# Fitting a nanobody to a PqqD family protein

A binder at this site faces a mixed chemical problem. It must cover hydrophobic patches on helices without stranding the acidic side chains beside them, and it must satisfy the backbone hydrogen-bonding groups along a strand. The target is a PqqD family protein from Hyphomicrobiales, possibly a single domain of it, and the binder is a 122-residue nanobody. All structures and changes in binding described here are computed predictions, unconfirmed by experiment.

Target sequence: MSENEVNLSCCLELASKVTLKAMGESEGGVLLKLDSGEMYTVNDTTVAFLETLDGKTTLSDAVGRLHGIFDVDREILESDLTSIAGELLDQKLIRIA

Starting nanobody: QVQLQESGGGLVQAGDSLRLSCTTSGSLFSFIAMGWFRQAPGEEREFGASISNGGRTKYADSVKGRFTISRDNAKNTVYLQMNSLKAEDTAVYYCAAIGPIRPAGDDEYNYWGQGTQVTVSS

The predicted pose of the binder on its target:
């Protein structure tokens, strides 16, 4: 599946051998690639997004959940989440289920 | 892919007010936290204020009660309202942002503007 085809109907999940460690409510977190040891810091908003990704929740559903939490227009959130998902796919931190 | 542009700096007298703006370009505004830092001549850059995507604010003790940070998500803009300015507030003021993701070990704020000079004469 091509990363260029991320859309609102996609179901996403953490990539194989990638773990997320959230630091608590409204804190950021860390993504760790277990096979390489590469680590990435993620901000609290990105942690909230990553925590919706279970391979069964569509990106559209994730937008809906986050829209209920963040004070931002839904269309802006859709665009930003699609862009962030694409970036995470490019880095092999998430995958399409 | 986030670019930050400050505006609103200038020369004012002690006791005056001044409002700085920081406009973001590119995507991801809904996913970034924003802050204002300042650097006086010969000093290290210091934190002034921050605002999360959800509007939660933090302030350095030196500016608390005098400075107010706010954001207008429709305009992709963060403001720093500076009241009761003092000579010691003279500095270059930088807008900065925490992006959604960055390699561990890098500085927390990974996007920076060019800075705008604020000079407070006594």
């Amino acid at each position: 599946m091509s990363e260029n085809e991320v859309n609102l109907s996609c179901c996403l999940e953490l990539a194989s051998k990638v773990t997320l460690k959230a630091m608590g409510e409204s804190e950021g977190g860390v993504l760790l690639k277990l096979d390489s040891g590469e680590m990435y810091t993620v901000n609290d908003t990105t942690v909230a997004f990553l925590e919706t990704l279970d391979g069964k929740t569509t990106l559209s559903d994730a937008v809906g959940r986050l829209h209920g939490i963040f004070d931002v227009d839904r269309e802006i959130l859709e665009s930003d989440l699609t862009s962030i998902a694409g970036e995470l796919l490019d880095q092999k931190l998430i995958r399409i289920a | 892919q986030v670019q930050l542009q400050e505006s609103g700096g200038g020369l004012v007298q002690a006791g005056d007010s001044l409002r700085l703006s920081c406009t973001t370009s590119g995507s991801l505004f809904s996913f970034i936290a924003m802050g204002w830092f300042r650097q006086a001549p010969g000093e290290e850059r210091e934190f002034g204020a921050s605002i999360s995507n959800g509007g939660r604010t933090k302030y350095a003790d030196s500016v608390k009660g005098r400075f107010t940070i706010s954001r207008d998500n429709a305009k992709n803009t963060v403001y720093l309202q500076m009241n009761s300015l003092k000579a010691e507030d003279t500095a270059v003021y930088y807008c900065a942002a925490i992006g959604p993701i960055r390699p561990a070990g890098d500085d927390e704020y990974n996007y920076w503007g060019q800075g705008t000079q604020v000079t407070v004469s006594s």

Numbering runs sequentially along each chain, without an antibody scheme. At the start, the binder's CDR1 loop lies against the target helices carrying Thr45 and Asp80, while CDR3 follows the target strand from Met39 to Val42. Each variant is made from, and compared with, the best design so far, called the parent. Mutations always refer to the binder.

## The helical patch and the strand edge

The first variant is F31R/R102D. Phe31 rests among target Thr45, Thr46, Phe49, Leu77, Asp80, Leu81 and Ile84, and Arg102 pairs its backbone with target Thr41. The combination is predicted to be damaging, and no reliable bound arrangement emerges. Burying a charge in a largely hydrophobic patch is a plausible cost, as is bringing aspartate to an acidic target, but the two cannot be separated.

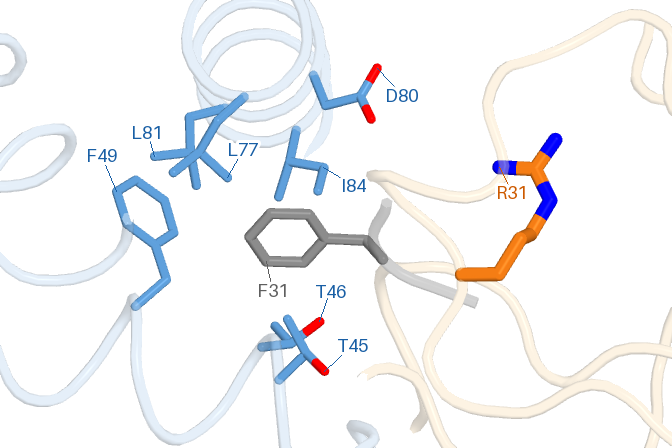
F31R, laid onto the parent's pose near target Thr45, Phe49, Leu81 and Ile84, with the old side chain gray, the new one orange and target residues blue. Here and below, any dashes link polar atoms that lie close in one sampled model; the description keeps to bonds found in a majority of the models.

F31L/G54L changes the same phenylalanine along with Gly54, a CDR2 residue with no consistent target contact. Predicted affinity is higher, and this variant becomes the parent. Leu31 keeps the backbone hydrogen bond to target Asn43 and contacts Thr45, Asp80, Leu81 and Ile84, while Leu54 reaches target Ile69 and Phe70. Binder Asn53 also gains a hydrogen bond to target Thr45, and binder Lys58 a salt bridge to target Glu27. Covering a second hydrophobic patch may explain the gain, though either mutation could contribute.

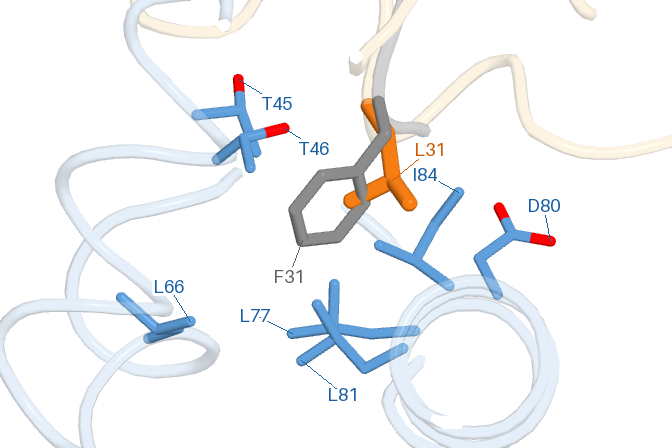
F31L beside target Thr45, Leu77, Asp80, Leu81 and Ile84.

## Around target Ile84

In L28F/A33Y, the old Leu28 lies against target Asp80 and Ile84, with a backbone hydrogen bond to Asp80, and Ala33 only grazes target Asn43. The variant underperforms in silico. Phe28 contacts target Ser83 and Ile84 but gives up the Asp80 bond, while Tyr33 hydrogen-bonds to target Asp44. The added bulk may disturb the seating of CDR1 more than the new contacts repay.

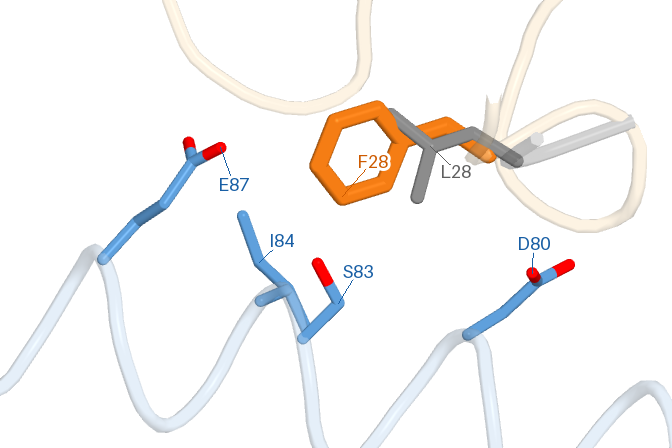
L28F with target Asp80, Ser83, Ile84 and Glu87.

Next comes L54F/P100Y. Leu54 covers target Ile69 and Phe70, while Pro100 touches target Ile84 and hydrogen-bonds through its backbone to Asn43 and Thr46. The pair is predicted to be harmful. Phe54 trades Ile69 for target Asp44, and Tyr100 gains a hydrogen bond to target Glu87 but loses the one to Thr46. Binder Leu31 also loses Leu81 and Ile84, suggesting that the larger rings loosen the hydrophobic fit nearby.

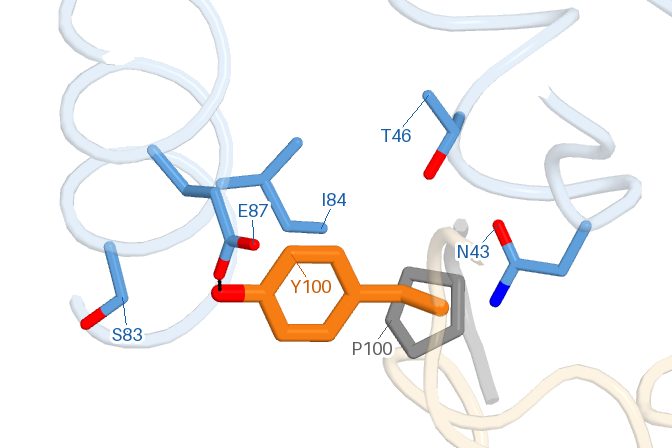
P100Y near target Asn43, Thr46, Ile84 and Glu87.

## CDR1 along the Asp80 helix

F29Y adds a hydroxyl to Phe29, which just brushes target Asp80. This is predicted to be advantageous, and it is carried forward. Tyr29 settles against target Ile76, and binder Leu54 gains contact with target Asp44. No hydrogen bond to the target appears for the hydroxyl, so the benefit may come from a better-placed ring.

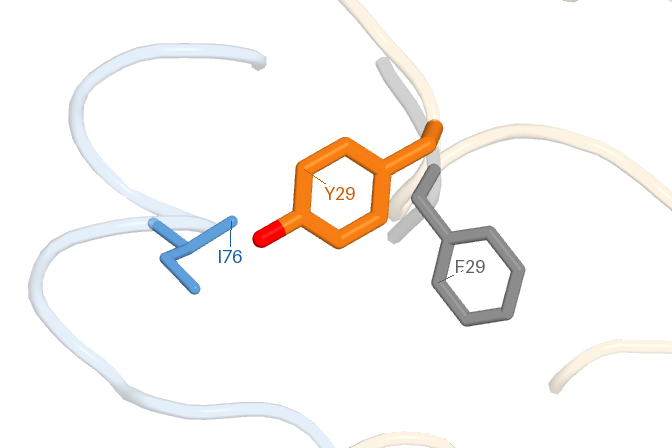
F29Y next to target Ile76.

S27G removes the side chain of Ser27, another residue at the fringe of target Asp80. The mutation is predicted to be tolerated, with no clear gain, so the parent stays. Gly27 remains peripheral. Binder Ser30 picks up target Leu77 while Leu54 loses Asp44, and the serine side chain itself seems to contribute little.

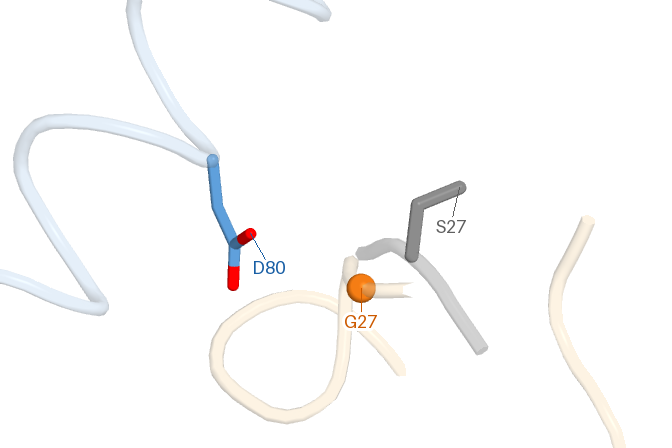
S27G next to target Asp80.

## CDR1 and CDR2 around target Asp44

L31M/S52H replaces Leu31, seated among target Thr45, Asp80, Leu81 and Ile84, and Ser52, which hydrogen-bonds to target Asp44. Predicted affinity is much lower. The binder shifts, leaving Met31 scarcely touching target Asn43 and His52 without a stable partner. Binder Leu28 and Ser30 lose their backbone bonds to Asp80. Histidine may be too large for its space, or methionine may anchor the loop less well than branched leucine.

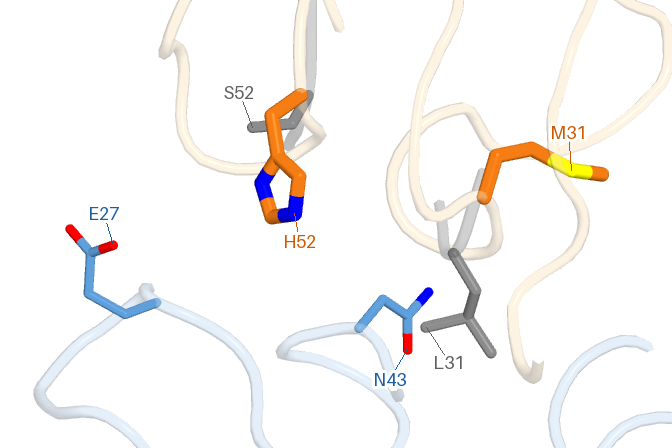
L31M/S52H near target Glu27 and Asn43, with the parent laid onto the variant's pose.

S52A/R56N removes that same serine's hydrogen bond to Asp44 and shortens Arg56, which leans on target Ser26. The variant outperforms the parent in silico and replaces it. Ala52 fits against Ser26 and Asp44, and Asn56 keeps the Ser26 contact while hydrogen-bonding to target Glu27. The backbones of binder Asn53 and Leu54 now bond to Asp44. The smaller side chains probably let CDR2 sit closer, so that backbone groups take over the serine's role, although their separate effects are unknown.

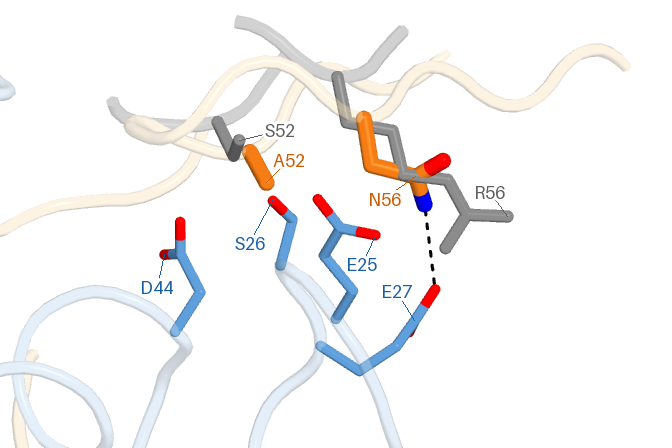
S52A/R56N among target Glu25, Ser26, Glu27 and Asp44.

L31F/L54G restores the starting residues at two positions. In this parent, Leu31 fills the patch by target Leu81 and Ile84, and Leu54 contacts target Asp44, Ile69 and Phe70. The reversal is predicted to be severely damaging. The binder moves, Phe31 retains only its backbone bond to target Asn43, and Gly54 merely skims target Ser26. This supports the value of the two leucines together, without showing which matters more.

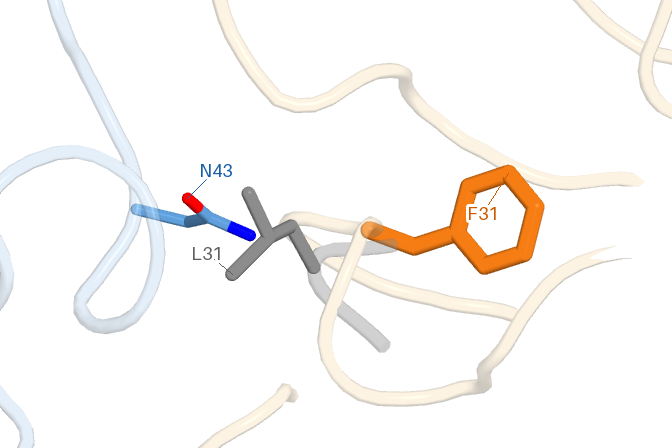
L31F near target Asn43, with the parent laid onto the variant's pose.

## The Phe70 patch and the strand contacts

L54T/P103N alters Leu54 again, along with Pro103, which lightly touches target Met39, Tyr40 and Thr41. The variant underperforms badly in silico. Asn103 gains contact with Tyr40, but Thr54 hardly reaches Ile69 and Phe70, and binder Ala52 loses Asp44. Threonine is probably too short and polar for this patch, and removing proline may also loosen CDR3.

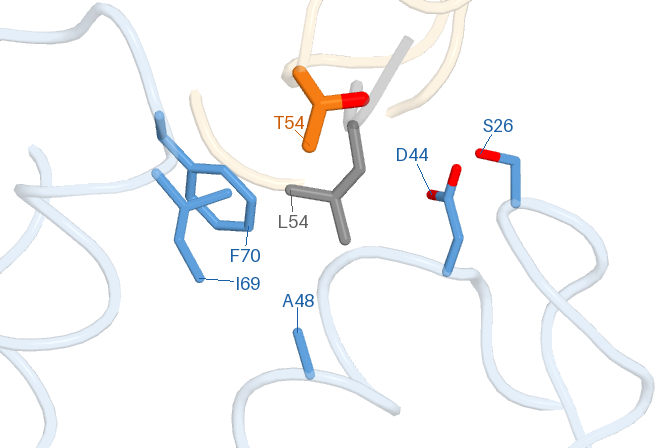
L54T with target Asp44, Ile69 and Phe70.

In Y29N/R102V, the outgoing Tyr29 rests on target Ile76, and Arg102 holds target Thr41 through both backbone and side chain. Predicted affinity falls sharply, and the complex cannot be modelled with confidence. Asparagine offers little hydrophobic surface and valine has no side-chain hydrogen-bonding group, so both ends of the interface may be weakened.

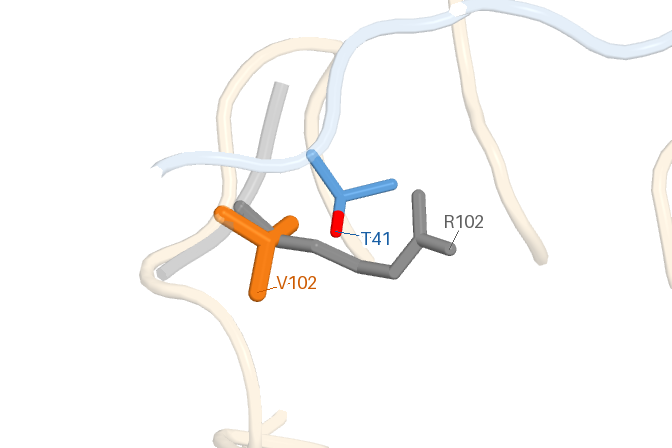
R102V beside target Thr41.

S27F/N53T changes Ser27, on the margin of target Asp80, and Asn53, which hydrogen-bonds to target Asp44 and Thr45. The result is predicted to be very harmful. Phe27 stays peripheral, while Thr53 keeps both partners and adds target Phe70. Elsewhere, binder Tyr29 loses Ile76, Ser30 loses its backbone bond to Asp80, and Ala52 loses Asp44. The local contacts do not explain so large a drop, which may reflect a wider disturbance of the loops.

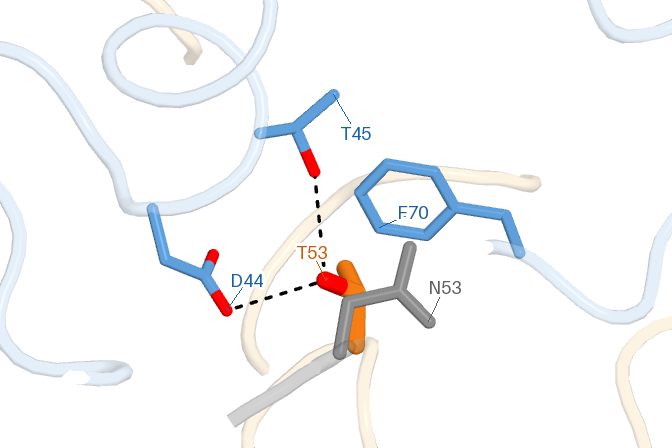
N53T with target Asp44, Thr45 and Phe70.

## The CDR1 side chains

L28Y/L31S replaces Leu28, which holds target Asp80, and Leu31, which spans target Thr45, Asp80, Leu81 and Ile84. Predicted affinity is lower. Tyr28 touches Asp80 and Ile84 but lacks the backbone bond. Ser31 hydrogen-bonds to Asp80 yet no longer reaches Leu81 or Ile84. New polar contacts seem a poor exchange for hydrophobic burial here.

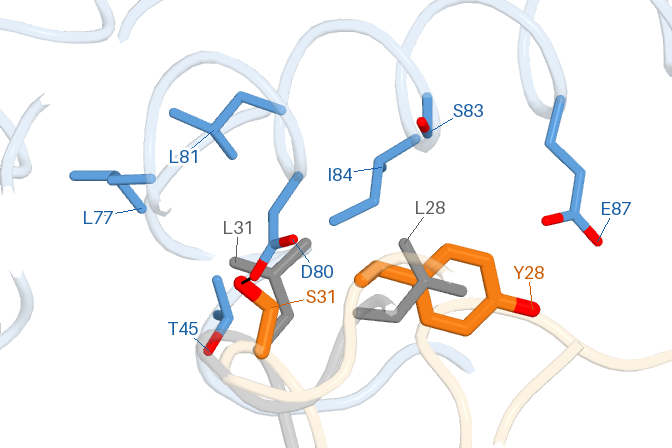
L28Y/L31S near target Thr45, Asp80, Leu81 and Ile84.

L28F/A33I changes Leu28, at target Asp80, together with Ala33, which sits at the edge of target Asn43 and Asp44. This is predicted to be damaging. Phe28 keeps the backbone bond this time and reaches target Ser83, Ile84 and Glu87, while Ile33 meets Asn43. However, binder Ala52 loses its contact with Asp44, and Leu54 its backbone bond to it. Extra bulk at position 28 or 33 may nudge CDR2 out of place.

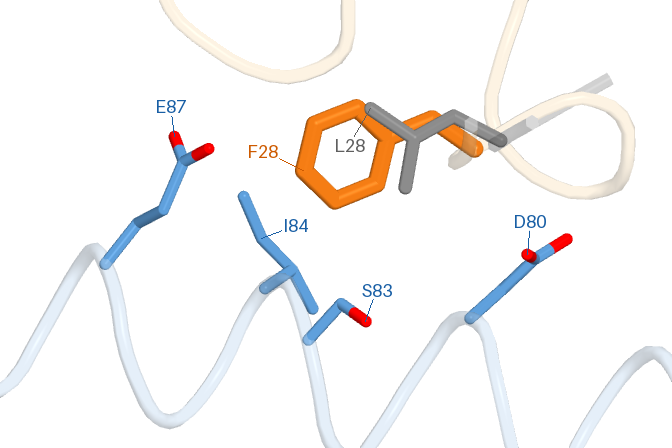
L28F beside target Asp80, Ser83, Ile84 and Glu87.

## Loop backbones and their neighbours

Y29F/R102S takes the hydroxyl from Tyr29, the partner of target Ile76, and shortens Arg102 at target Thr41. The variant underperforms in silico. Phe29 leaves Ile76 and only brushes Asp80, consistent with the earlier comparison of these two rings. Ser102 preserves the hydrogen bonds to Thr41 but loses the packing against it, which may add to the cost.

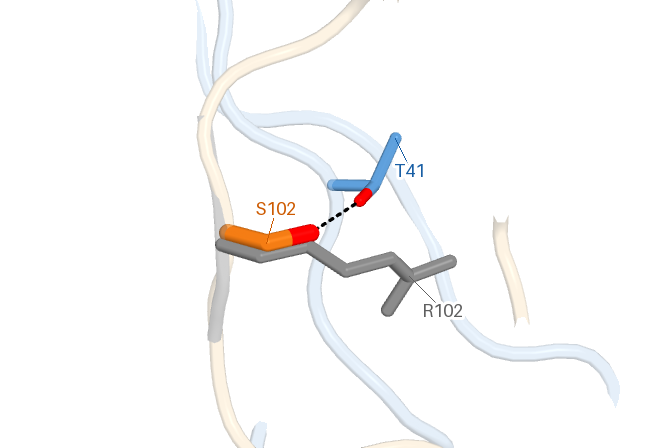
R102S next to target Thr41.

G55A adds a methyl group to Gly55, which makes only glancing contact with target Ser26. It is predicted to be strongly damaging. Ala55 is just as peripheral, yet the binder shifts, with Leu28 leaving target Asp80 and Tyr29 leaving target Ile76. Glycine can adopt backbone angles that are unfavorable for alanine, so the likely cause is an altered CDR2 turn.

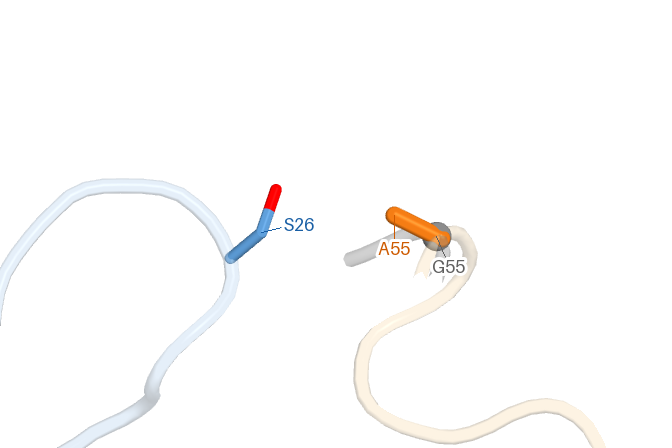
G55A near target Ser26, with the parent laid onto the variant's pose.

G99L/P100L changes two CDR3 residues whose backbones hydrogen-bond to target Asn43, with Pro100 also engaging target Thr46 and Ile84. Predicted affinity is far lower, and no dependable placement of the binder is found. The glycine and proline probably shape a close-fitting turn that two leucines cannot reproduce.

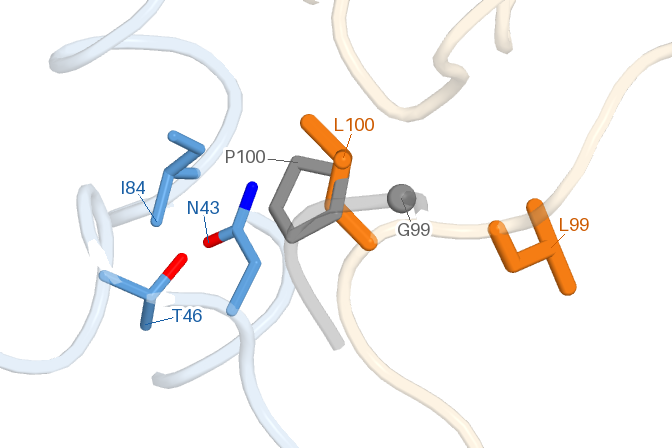
G99L/P100L near target Asn43, Thr46 and Ile84.

## What this target wants from a binder

The best design carries F29Y/F31L/S52A/G54L/R56N. It far outperforms the starting nanobody in silico, and its interface is predicted with confidence.

Final nanobody: QVQLQESGGGLVQAGDSLRLSCTTSGSLYSLIAMGWFRQAPGEEREFGASIANLGNTKYADSVKGRFTISRDNAKNTVYLQMNSLKAEDTAVYYCAAIGPIRPAGDDEYNYWGQGTQVTVSS

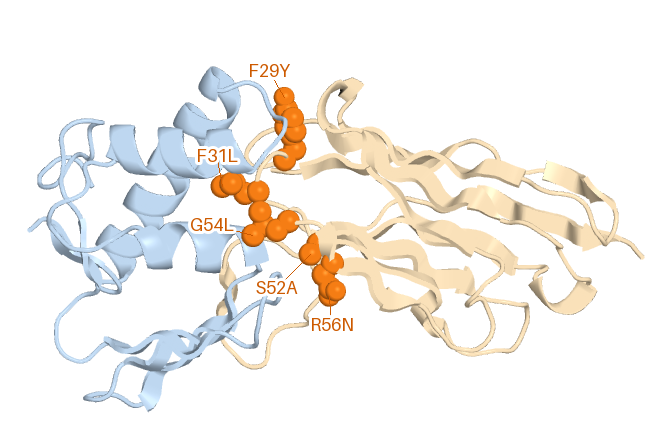
The final complex, with the target pale blue, the binder pale orange and side chains that differ from the start as orange spheres.

The predictions favor moderately sized hydrophobic side chains on two patches, with binder Leu31 against target Leu81 and Ile84, and binder Leu54 against target Ile69 and Phe70. At binder position 29 they prefer tyrosine, resting on target Ile76, to phenylalanine.

The target's acidic groups are met largely by backbone and small polar side chains. Binder Leu28 and Ser30 hold target Asp80, and the backbones of binder Asn53 and Leu54 hold target Asp44, with a small Ala52 alongside. Binder Asn56 and Lys58 engage target Glu27. In CDR3, the modelled interface relies on backbone bonds to target Met39, Thr41 and Asn43, with binder Ile101 covering target Tyr40 and Val42, and Arg102 lying against target Thr41.

The predictions argue most directly against replacing binder Gly55. They also disfavor disturbing Gly99 and Pro100, adding bulk at binder positions 28, 33 or 52, and placing polar or charged side chains at 31 or 54, though these lessons come from paired mutations. Throughout, they favor keeping all three loops seated over gaining a contact at the edge.